The binder covers a surface of peptide methionine sulfoxide reductase MsrA that is rich in aromatic side chains, with tyrosines, a tryptophan and a phenylalanine lying alongside cysteines and acidic residues. The binder is a helical minibinder of 71 residues that meets this surface with helix 3, supported by helices 2 and 4.

Target sequence: MPEEIATLAGGCFWCTEAAFKLLRGVLEVVPGYAGGHVPHPTYEEVCTGTTGHREAVQVRFDPGVLPYADLLRYFFAVHDPTSEDRQGPDVGPQYSPAIFYHSEEQKRVAEAVMRELAPLYPKPIATKLLPFTTFYPAEAYHRDYFARHPEAPYCRFVIAPKLEKARKAFKSLLRP

Starting binder sequence: QDYDIDGMTRKEVIELIKELIESGNWEELEEVAEALFQNPKFAGYFRKVDFILSKRKDGEFDPEKFYKLFQ

Predicted structure:
């Protein structure tokens, strides 16, 4: 079956990685950095807020099981898309929302989903719709962070509640 | 131990973190990380302290990189 790739920035990639791993039809989720001008950045460099990079995830998925539009609806539901330069407790431009489209079809679908969802928010959607260029996978320390450290305060108080909300709201999209 | 993070300045919090690292008080540093998360002024420091704790556990801690995380 043909696989598709999405690159999405919705704040802390520990959160977005954990959230996307719940979806039926998602084959792989890789946390990393996208959209900046510094090649092969380190976490420390991105933390300065000066690299232009956002924390992002790259999602490999089966569009026959999970249409890109539904993946995006889920994306918008699991973070605050009206927040610029922060997401929850994380402050900085690296936490700003963005969709990095890989094709004109992805761009068209993203525009339609954003138009569909805009009335649901009390403020304008701040998510940038940008052409994909390069994705740099994050250091191994970051991969599967929630699965490896479910008891950490960030996981208990930020990630786990988001996942429970997602399980209730998107049951038909989630893995059994 | 209860830490009164709410009454501290950014400089004082950074110095506390540095003291705990330098003295090897890793268990207390974990307690501080939890307190930092609960204070909106310092919540962004939690991920940075957690990164340091993880790097130390993996034997990859680099003191010079420590200061870059708190800029």

All structures and effects on binding come from a computer model's assessment of the interface, and none is measured. Each mutant is made from, and compared with, the best binder so far, called the incumbent. Substitutions always refer to the binder.

## Mutant 1

What does R47->V/D50->S/L69->Q do to the starting design?

It is predicted to be tolerated, with about the same affinity, so the incumbent stays. In helix 3, the binder's R47 lies against target C12, W14 and Y154, forms a salt bridge with E55 and hydrogen bonds to Y95. Valine touches only target P89 and Y154. In helix 4, glutamine loses the leucine's contacts with target Y43, E44 and C47.

Serine trades the aspartate's hydrogen bonds to target Y141 and Y145 for one to the Y154 backbone. The binder also shifts, gaining contacts with target F157, so gains may be offsetting losses.

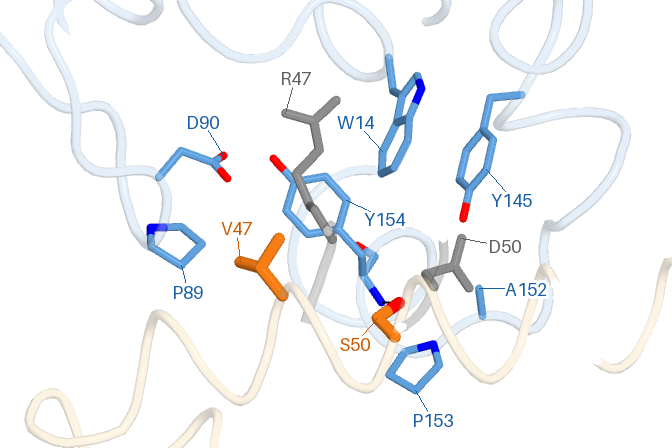
R47->V/D50->S near target W14, P89, P153 and Y154, with old side chains in gray, new ones in orange and target residues in blue. Dashes in these pictures mark polar contacts in a single prediction; the text counts only contacts that most of the models share.

## Mutant 2

How does E34->D/R47->H/D50->I compare with the incumbent?

Predicted affinity is lower. The model cannot place this mutant reliably, so any explanation rests on the old contacts. Aspartate shortens a helix 2 side chain that touches target P153, the mostly neutral histidine is a poor partner for target E55, and isoleucine has no side-chain group for hydrogen bonding. Any of these could contribute.

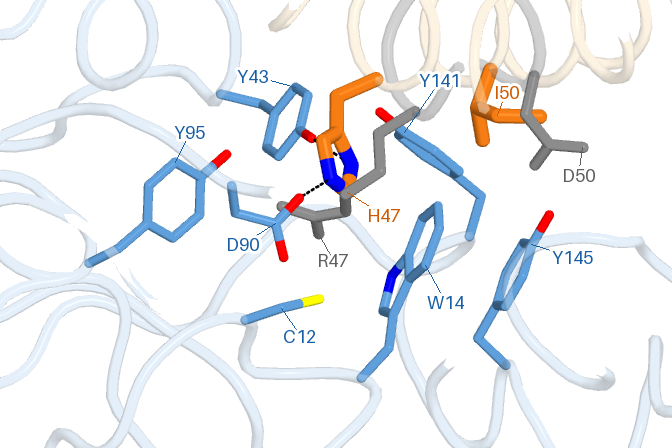
R47->H/D50->I with target C12, W14, Y95, Y141 and Y145.

## Mutant 3

What follows from A43->L alone, in helix 3?

This substitution is predicted to weaken binding. The alanine only grazes P89, in a target loop, and the mutant has no dependable bound structure. Leucine may be too bulky for the space beside that loop.

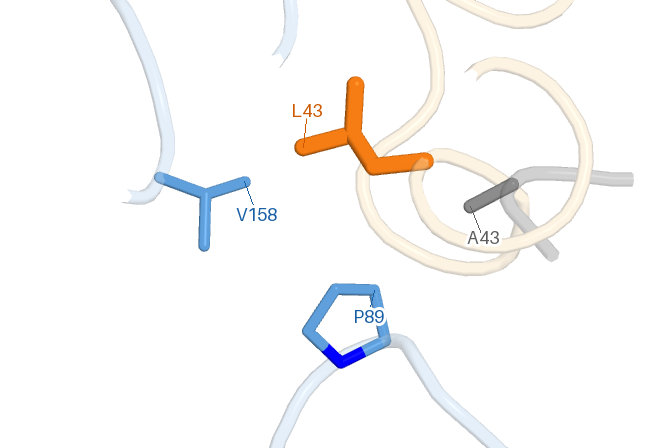
A43->L beside target P89 and V158.

## Mutant 4

Where does E34->D/F51->V/L69->K stand?

It scores below the incumbent. The binder's F51 rests against target Y43, E44 and Y141, and its L69 also covers target Y43. Removing the ring and replacing leucine with a charged residue plausibly erodes this shared packing, although the mutant's position is uncertain and the three effects cannot be separated.

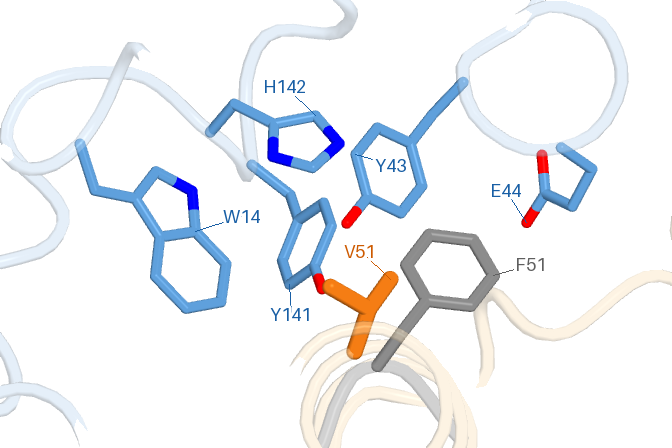
F51->V among target W14, Y43, E44, Y141 and H142.

## Mutant 5

What happens when helix 3 carries R47->N/D50->F?

The mutant is expected to be a weaker binder. Asparagine is short and neutral, unable to reproduce the salt bridge to target E55, while phenylalanine cannot make the aspartate's hydrogen bonds. No convincing complex emerges to show which matters more.

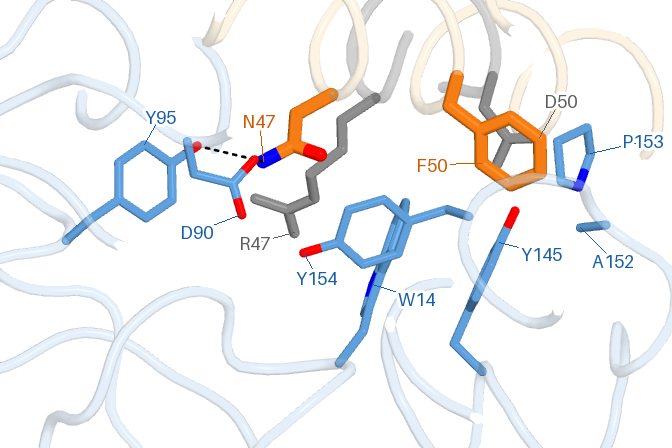
R47->N/D50->F with target W14, Y95, Y145 and Y154.

## Mutant 6

How does D50->F fare on its own?

It is predicted to be damaging. Even with the binder's R47 intact, the model finds no secure placement. The ring may crowd the site, or the cost may lie in giving up the hydrogen bonds to target Y141 and Y145.

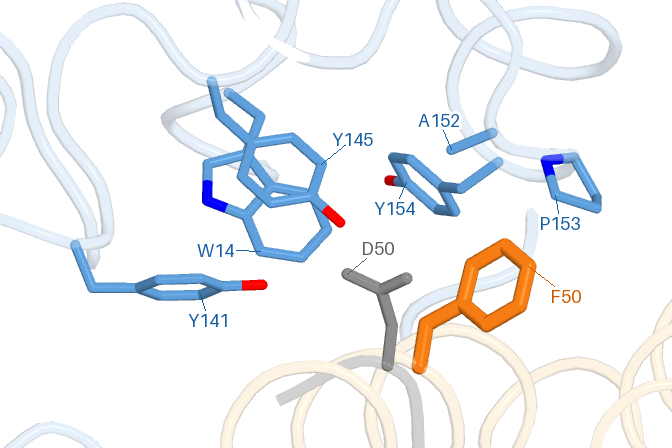
D50->F near target Y141, Y145, P153 and Y154.

## Mutant 7

What is the effect of D50->I by itself?

Predicted affinity is again lower, and the binding geometry is unresolved. Isoleucine is smaller than phenylalanine but just as unable to hydrogen bond with the target's tyrosines. Together with the serine tolerated in mutant 1, this suggests that binder position 50 suits a compact, polar side chain.

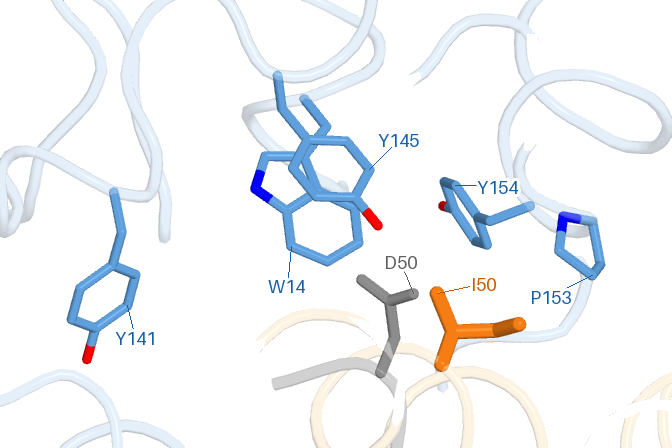
D50->I near target W14, Y141, Y145 and Y154.

## Mutant 8

Does R47->K/F51->K/K65->I help or hurt?

The combination is predicted to weaken binding. Binder position 47 keeps its charge, but position 51 exchanges a ring lying against target tyrosines for a flexible, charged chain. Position 65 loses a lysine next to the acidic target E44. Without a trustworthy structure, the loss cannot be assigned to any one substitution.

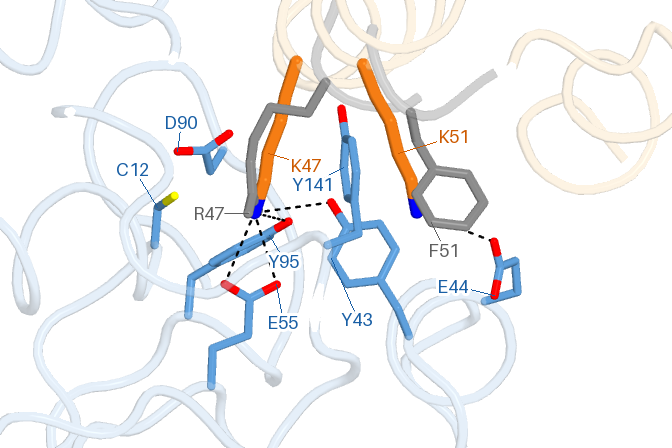
R47->K/F51->K with target Y43, E44, E55, Y95 and Y141.

## Mutant 9

What do the two tryptophans of R47->W/F51->W bring?

This mutant scores below the incumbent and finds no clear fit. Tryptophan at binder position 47 removes the charge paired with target E55, and at 51 it enlarges a ring that already has close neighbours. An aromatic surface does not necessarily have room for more aromatic bulk.

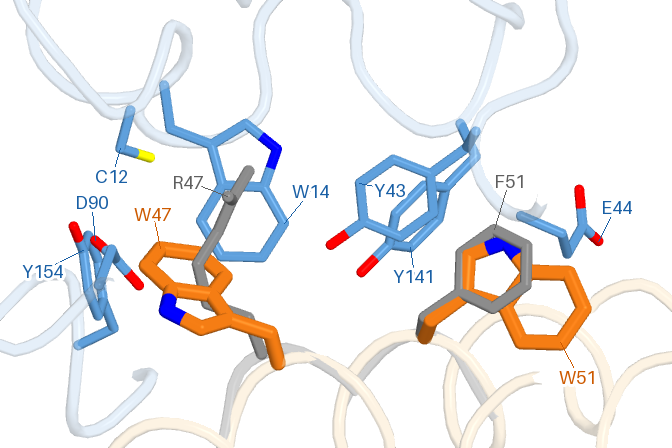
R47->W/F51->W laid onto the incumbent's pose, with target C12, W14, Y43, Y141 and Y154.

## Mutant 10

How does R47->K fare on its own?

It is expected to be a far stronger binder and becomes the incumbent. Lysine keeps the arginine's contacts with target C12, W14, Y154, E55 and Y95, and adds a hydrogen bond to Y43. Its compact ammonium group may fit among these partners better than the broad guanidinium.

Neighbours adjust too. The binder's F51 exchanges target E44 for W14, its D50 moves a hydrogen bond from target Y145 to the Y154 backbone, and its E34 leaves target P153. In mutant 8, the accompanying substitutions evidently mask the benefit of this lysine.

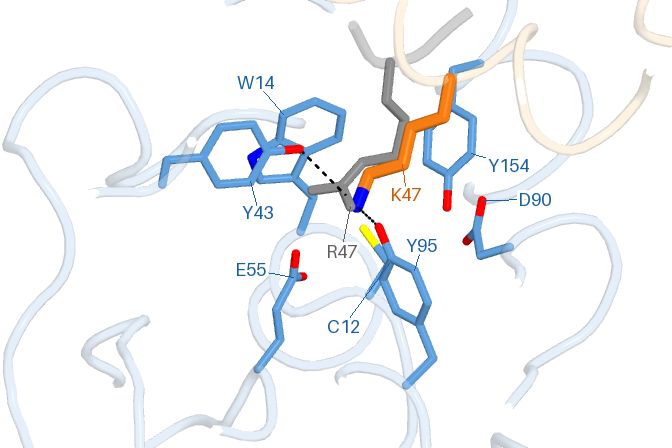
R47->K among target C12, W14, Y43, E55, Y95 and Y154.

## Mutant 11

With that lysine carried forward, what does F51->Y/D58->E/L69->K do?

Predicted affinity is much lower. Tyrosine gains a hydrogen bond to target E44 but loses the phenylalanine's contact with W14. Glutamate gives up the aspartate's hydrogen bonds to target Y141 and H149, and the new lysine touches target T48 in place of Y43, E44 and C47. The binder's K47 and D50 also lose their hydrogen bonds to target Y95 and Y154, respectively. The new contacts apparently cannot repay such widespread losses.

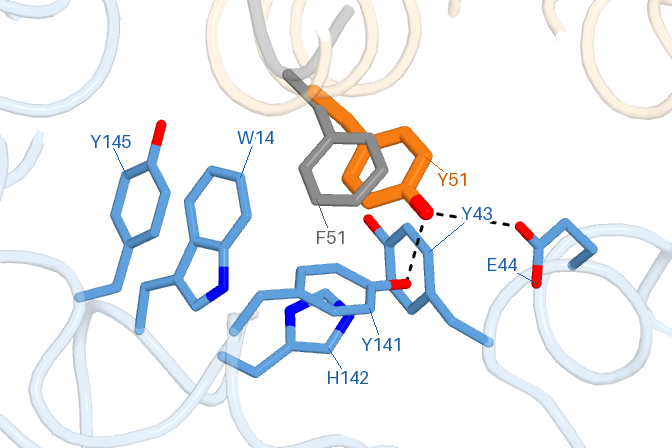
F51->Y with target W14, Y43, E44, Y141 and H142.

## Mutant 12

What comes of D50->L/K55->W, both in helix 3?

The pair is predicted to be severely damaging. Leucine cannot keep the side-chain hydrogen bond to the backbone of target Y154, in line with the other nonpolar replacements here. Tryptophan adds bulk where the binder's K55 meets target Y141, but no reliable complex is available to clarify its role.

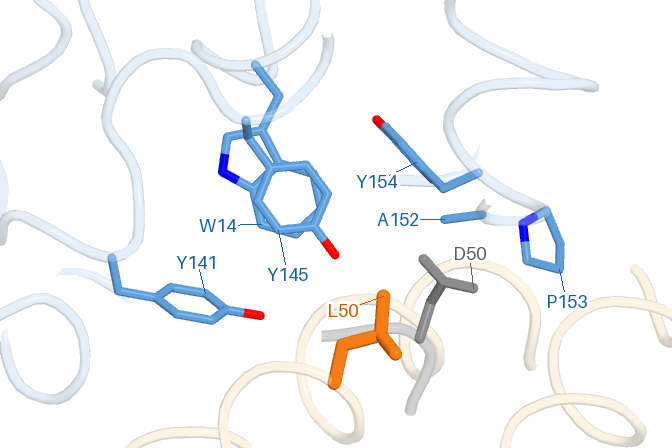
D50->L near target Y145, A152, P153 and Y154.

## Mutant 13

How does K47->E/F51->W/K55->H compare?

It scores far below the incumbent. Glutamate puts a negative charge where lysine pairs with target E55, making repulsion a likely cause. The other substitutions alter residues that both touch target Y141 and may add to the loss, though the mutant's own contacts are uncertain.

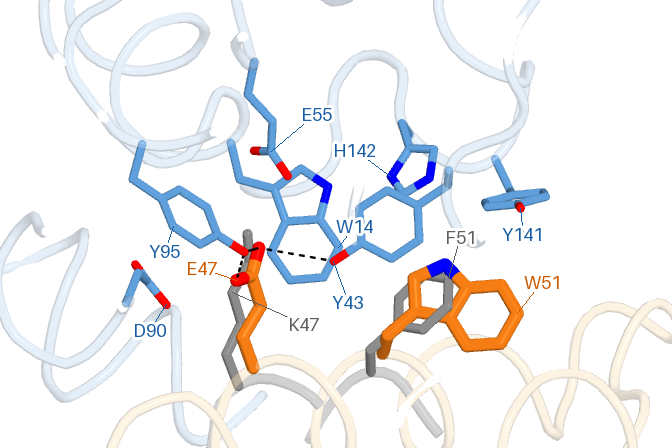
K47->E/F51->W with target W14, Y43, E55, Y95 and Y141.

## Mutant 14

Both substitutions in F37->W/E60->D preserve chemical class, so what is the result?

They are predicted to weaken binding greatly, and the model settles on no firm arrangement. The binder's F37, in helix 2, sits against target F157 and V158, where tryptophan may be too large. Its loop residue E60 touches target Y141, which a shorter aspartate may not reach.

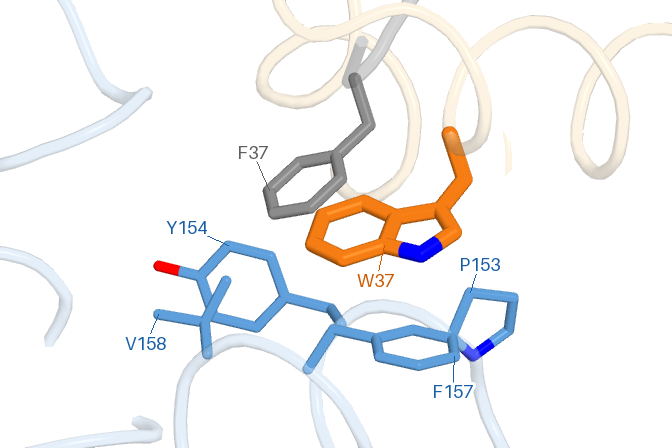
F37->W beside target P153, Y154, F157 and V158.

## Mutant 15

Does E34->I/D50->S/K55->V help or hurt?

The combination is predicted to be advantageous, and all three substitutions pass into the new incumbent. Isoleucine gives binder position 34, previously without a lasting contact in the incumbent, a hydrophobic partner in target F157. Serine keeps the hydrogen bond to the target's Y154 backbone and also touches P153, while valine loses the lysine's contact with target Y141.

Elsewhere, the binder's E30 gains a salt bridge to target R156, and its F46 reaches target F157. Closer packing along this target helix probably explains the gain, though no substitution is isolated.

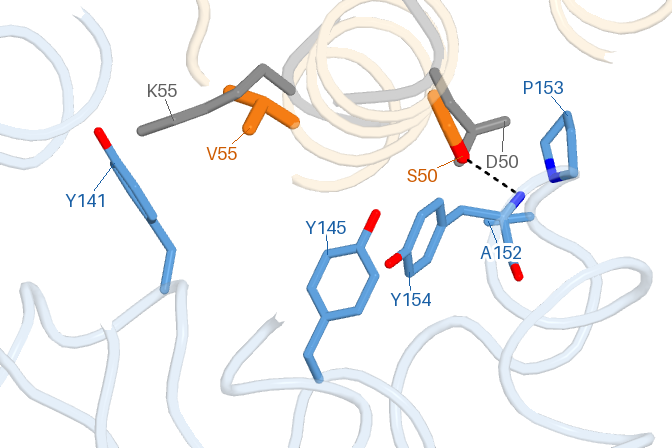
D50->S/K55->V with target Y141, Y145, P153 and Y154.

## Mutant 16

What does F37->M/K47->Y/D58->W do to this incumbent?

The mutant is expected to be a much weaker binder. Methionine removes the ring lying against target P89, F157 and V158. Tyrosine cannot form the salt bridge to target E55, and tryptophan replaces an aspartate that now pairs with target R148 and hydrogen bonds to H149. All three are plausible causes, as the model offers no credible complex.

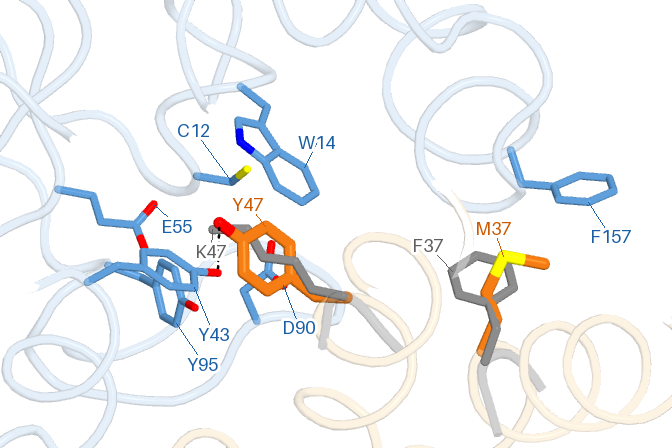
K47->Y/F37->M with target W14, E55, Y95 and F157.

## Mutant 17

Where does F51->I/L53->R stand?

Predicted affinity is far lower, with no well-defined binding mode. Isoleucine lacks the flat face that phenylalanine presents to target W14, Y43, Y141 and H142. Arginine brings length and charge to a nonpolar contact with target P153. Either could unseat helix 3.

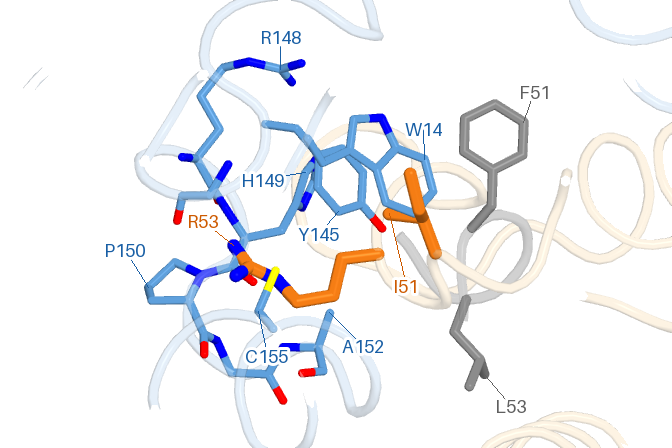
L53->R/F51->I laid onto the incumbent's pose, with target W14, Y145, H149, E151 and A152.

## Mutant 18

What follows from A43->S/V55->R?

The pair is predicted to strengthen binding, and both are kept. Serine retains the alanine's contact with target P89 and adds a hydrogen bond to its backbone, so a small hydroxyl seems to suit a space that the leucine of mutant 3 does not. The long arginine restores the packing against target Y141 that valine lacks. Either or both may supply the gain.

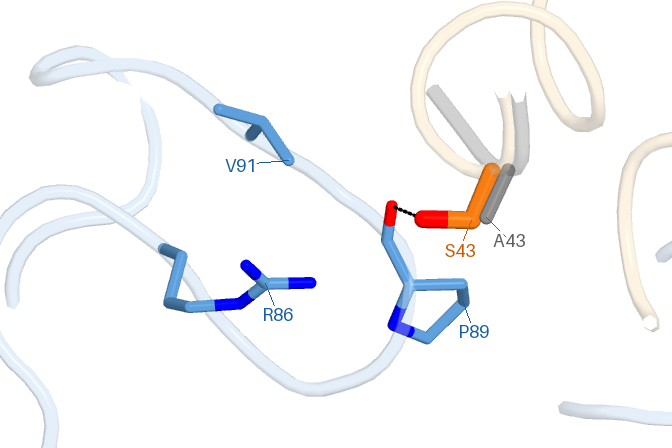
A43->S beside target R86, P89 and V91.

## What the target favors

The best design is mutant 18, which carries E34->I/A43->S/R47->K/D50->S/K55->R relative to the start. Its predicted affinity is far higher than the starting design's, and its interface is modelled with confidence.

Final binder sequence: QDYDIDGMTRKEVIELIKELIESGNWEELEEVAIALFQNPKFSGYFKKVSFILSRRKDGEFDPEKFYKLFQ

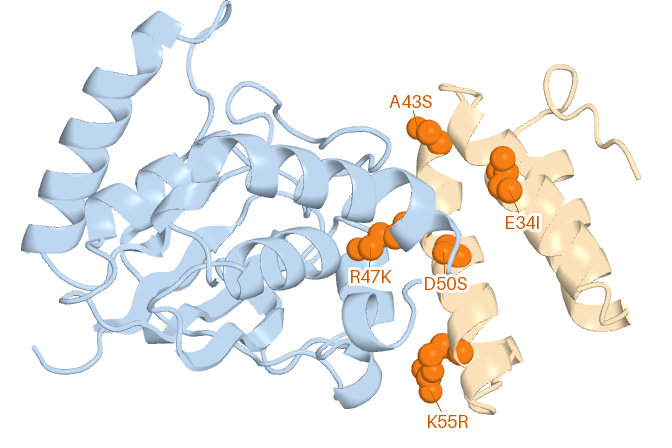
The final complex, with the target in pale blue, the binder in pale orange and side chains that differ from the start as orange spheres.

The predictions favor an interface centred on binder helix 3. The clearest preference is lysine at position 47, lying against target C12, W14 and Y154 while bonding to E55 and Y95. Beside it, they favor phenylalanine at 51 for the target's aromatic cluster, and small polar residues at 43 and 50 that hydrogen bond to the target backbone. The evidence for that phenylalanine and both serines comes from combined substitutions.

Around this centre, the favored design has hydrophobic residues at binder positions 34, 37, 46 and 53 covering the target's P153 to V158 stretch, and leucine at 69 against target Y43 and C47. A long side chain at binder position 55 reaches target Y141, and the binder's E30, K57 and D58 pair with target R156, E151 and R148, respectively.

The predictions disfavor leucine at binder position 43 and large nonpolar residues at 50. Combinations that put an acidic or aromatic residue at 47, or replace either phenylalanine at 37 or 51, also score below their incumbents. On this aromatic surface, they favor closely fitted side chains with satisfied polar groups over added bulk.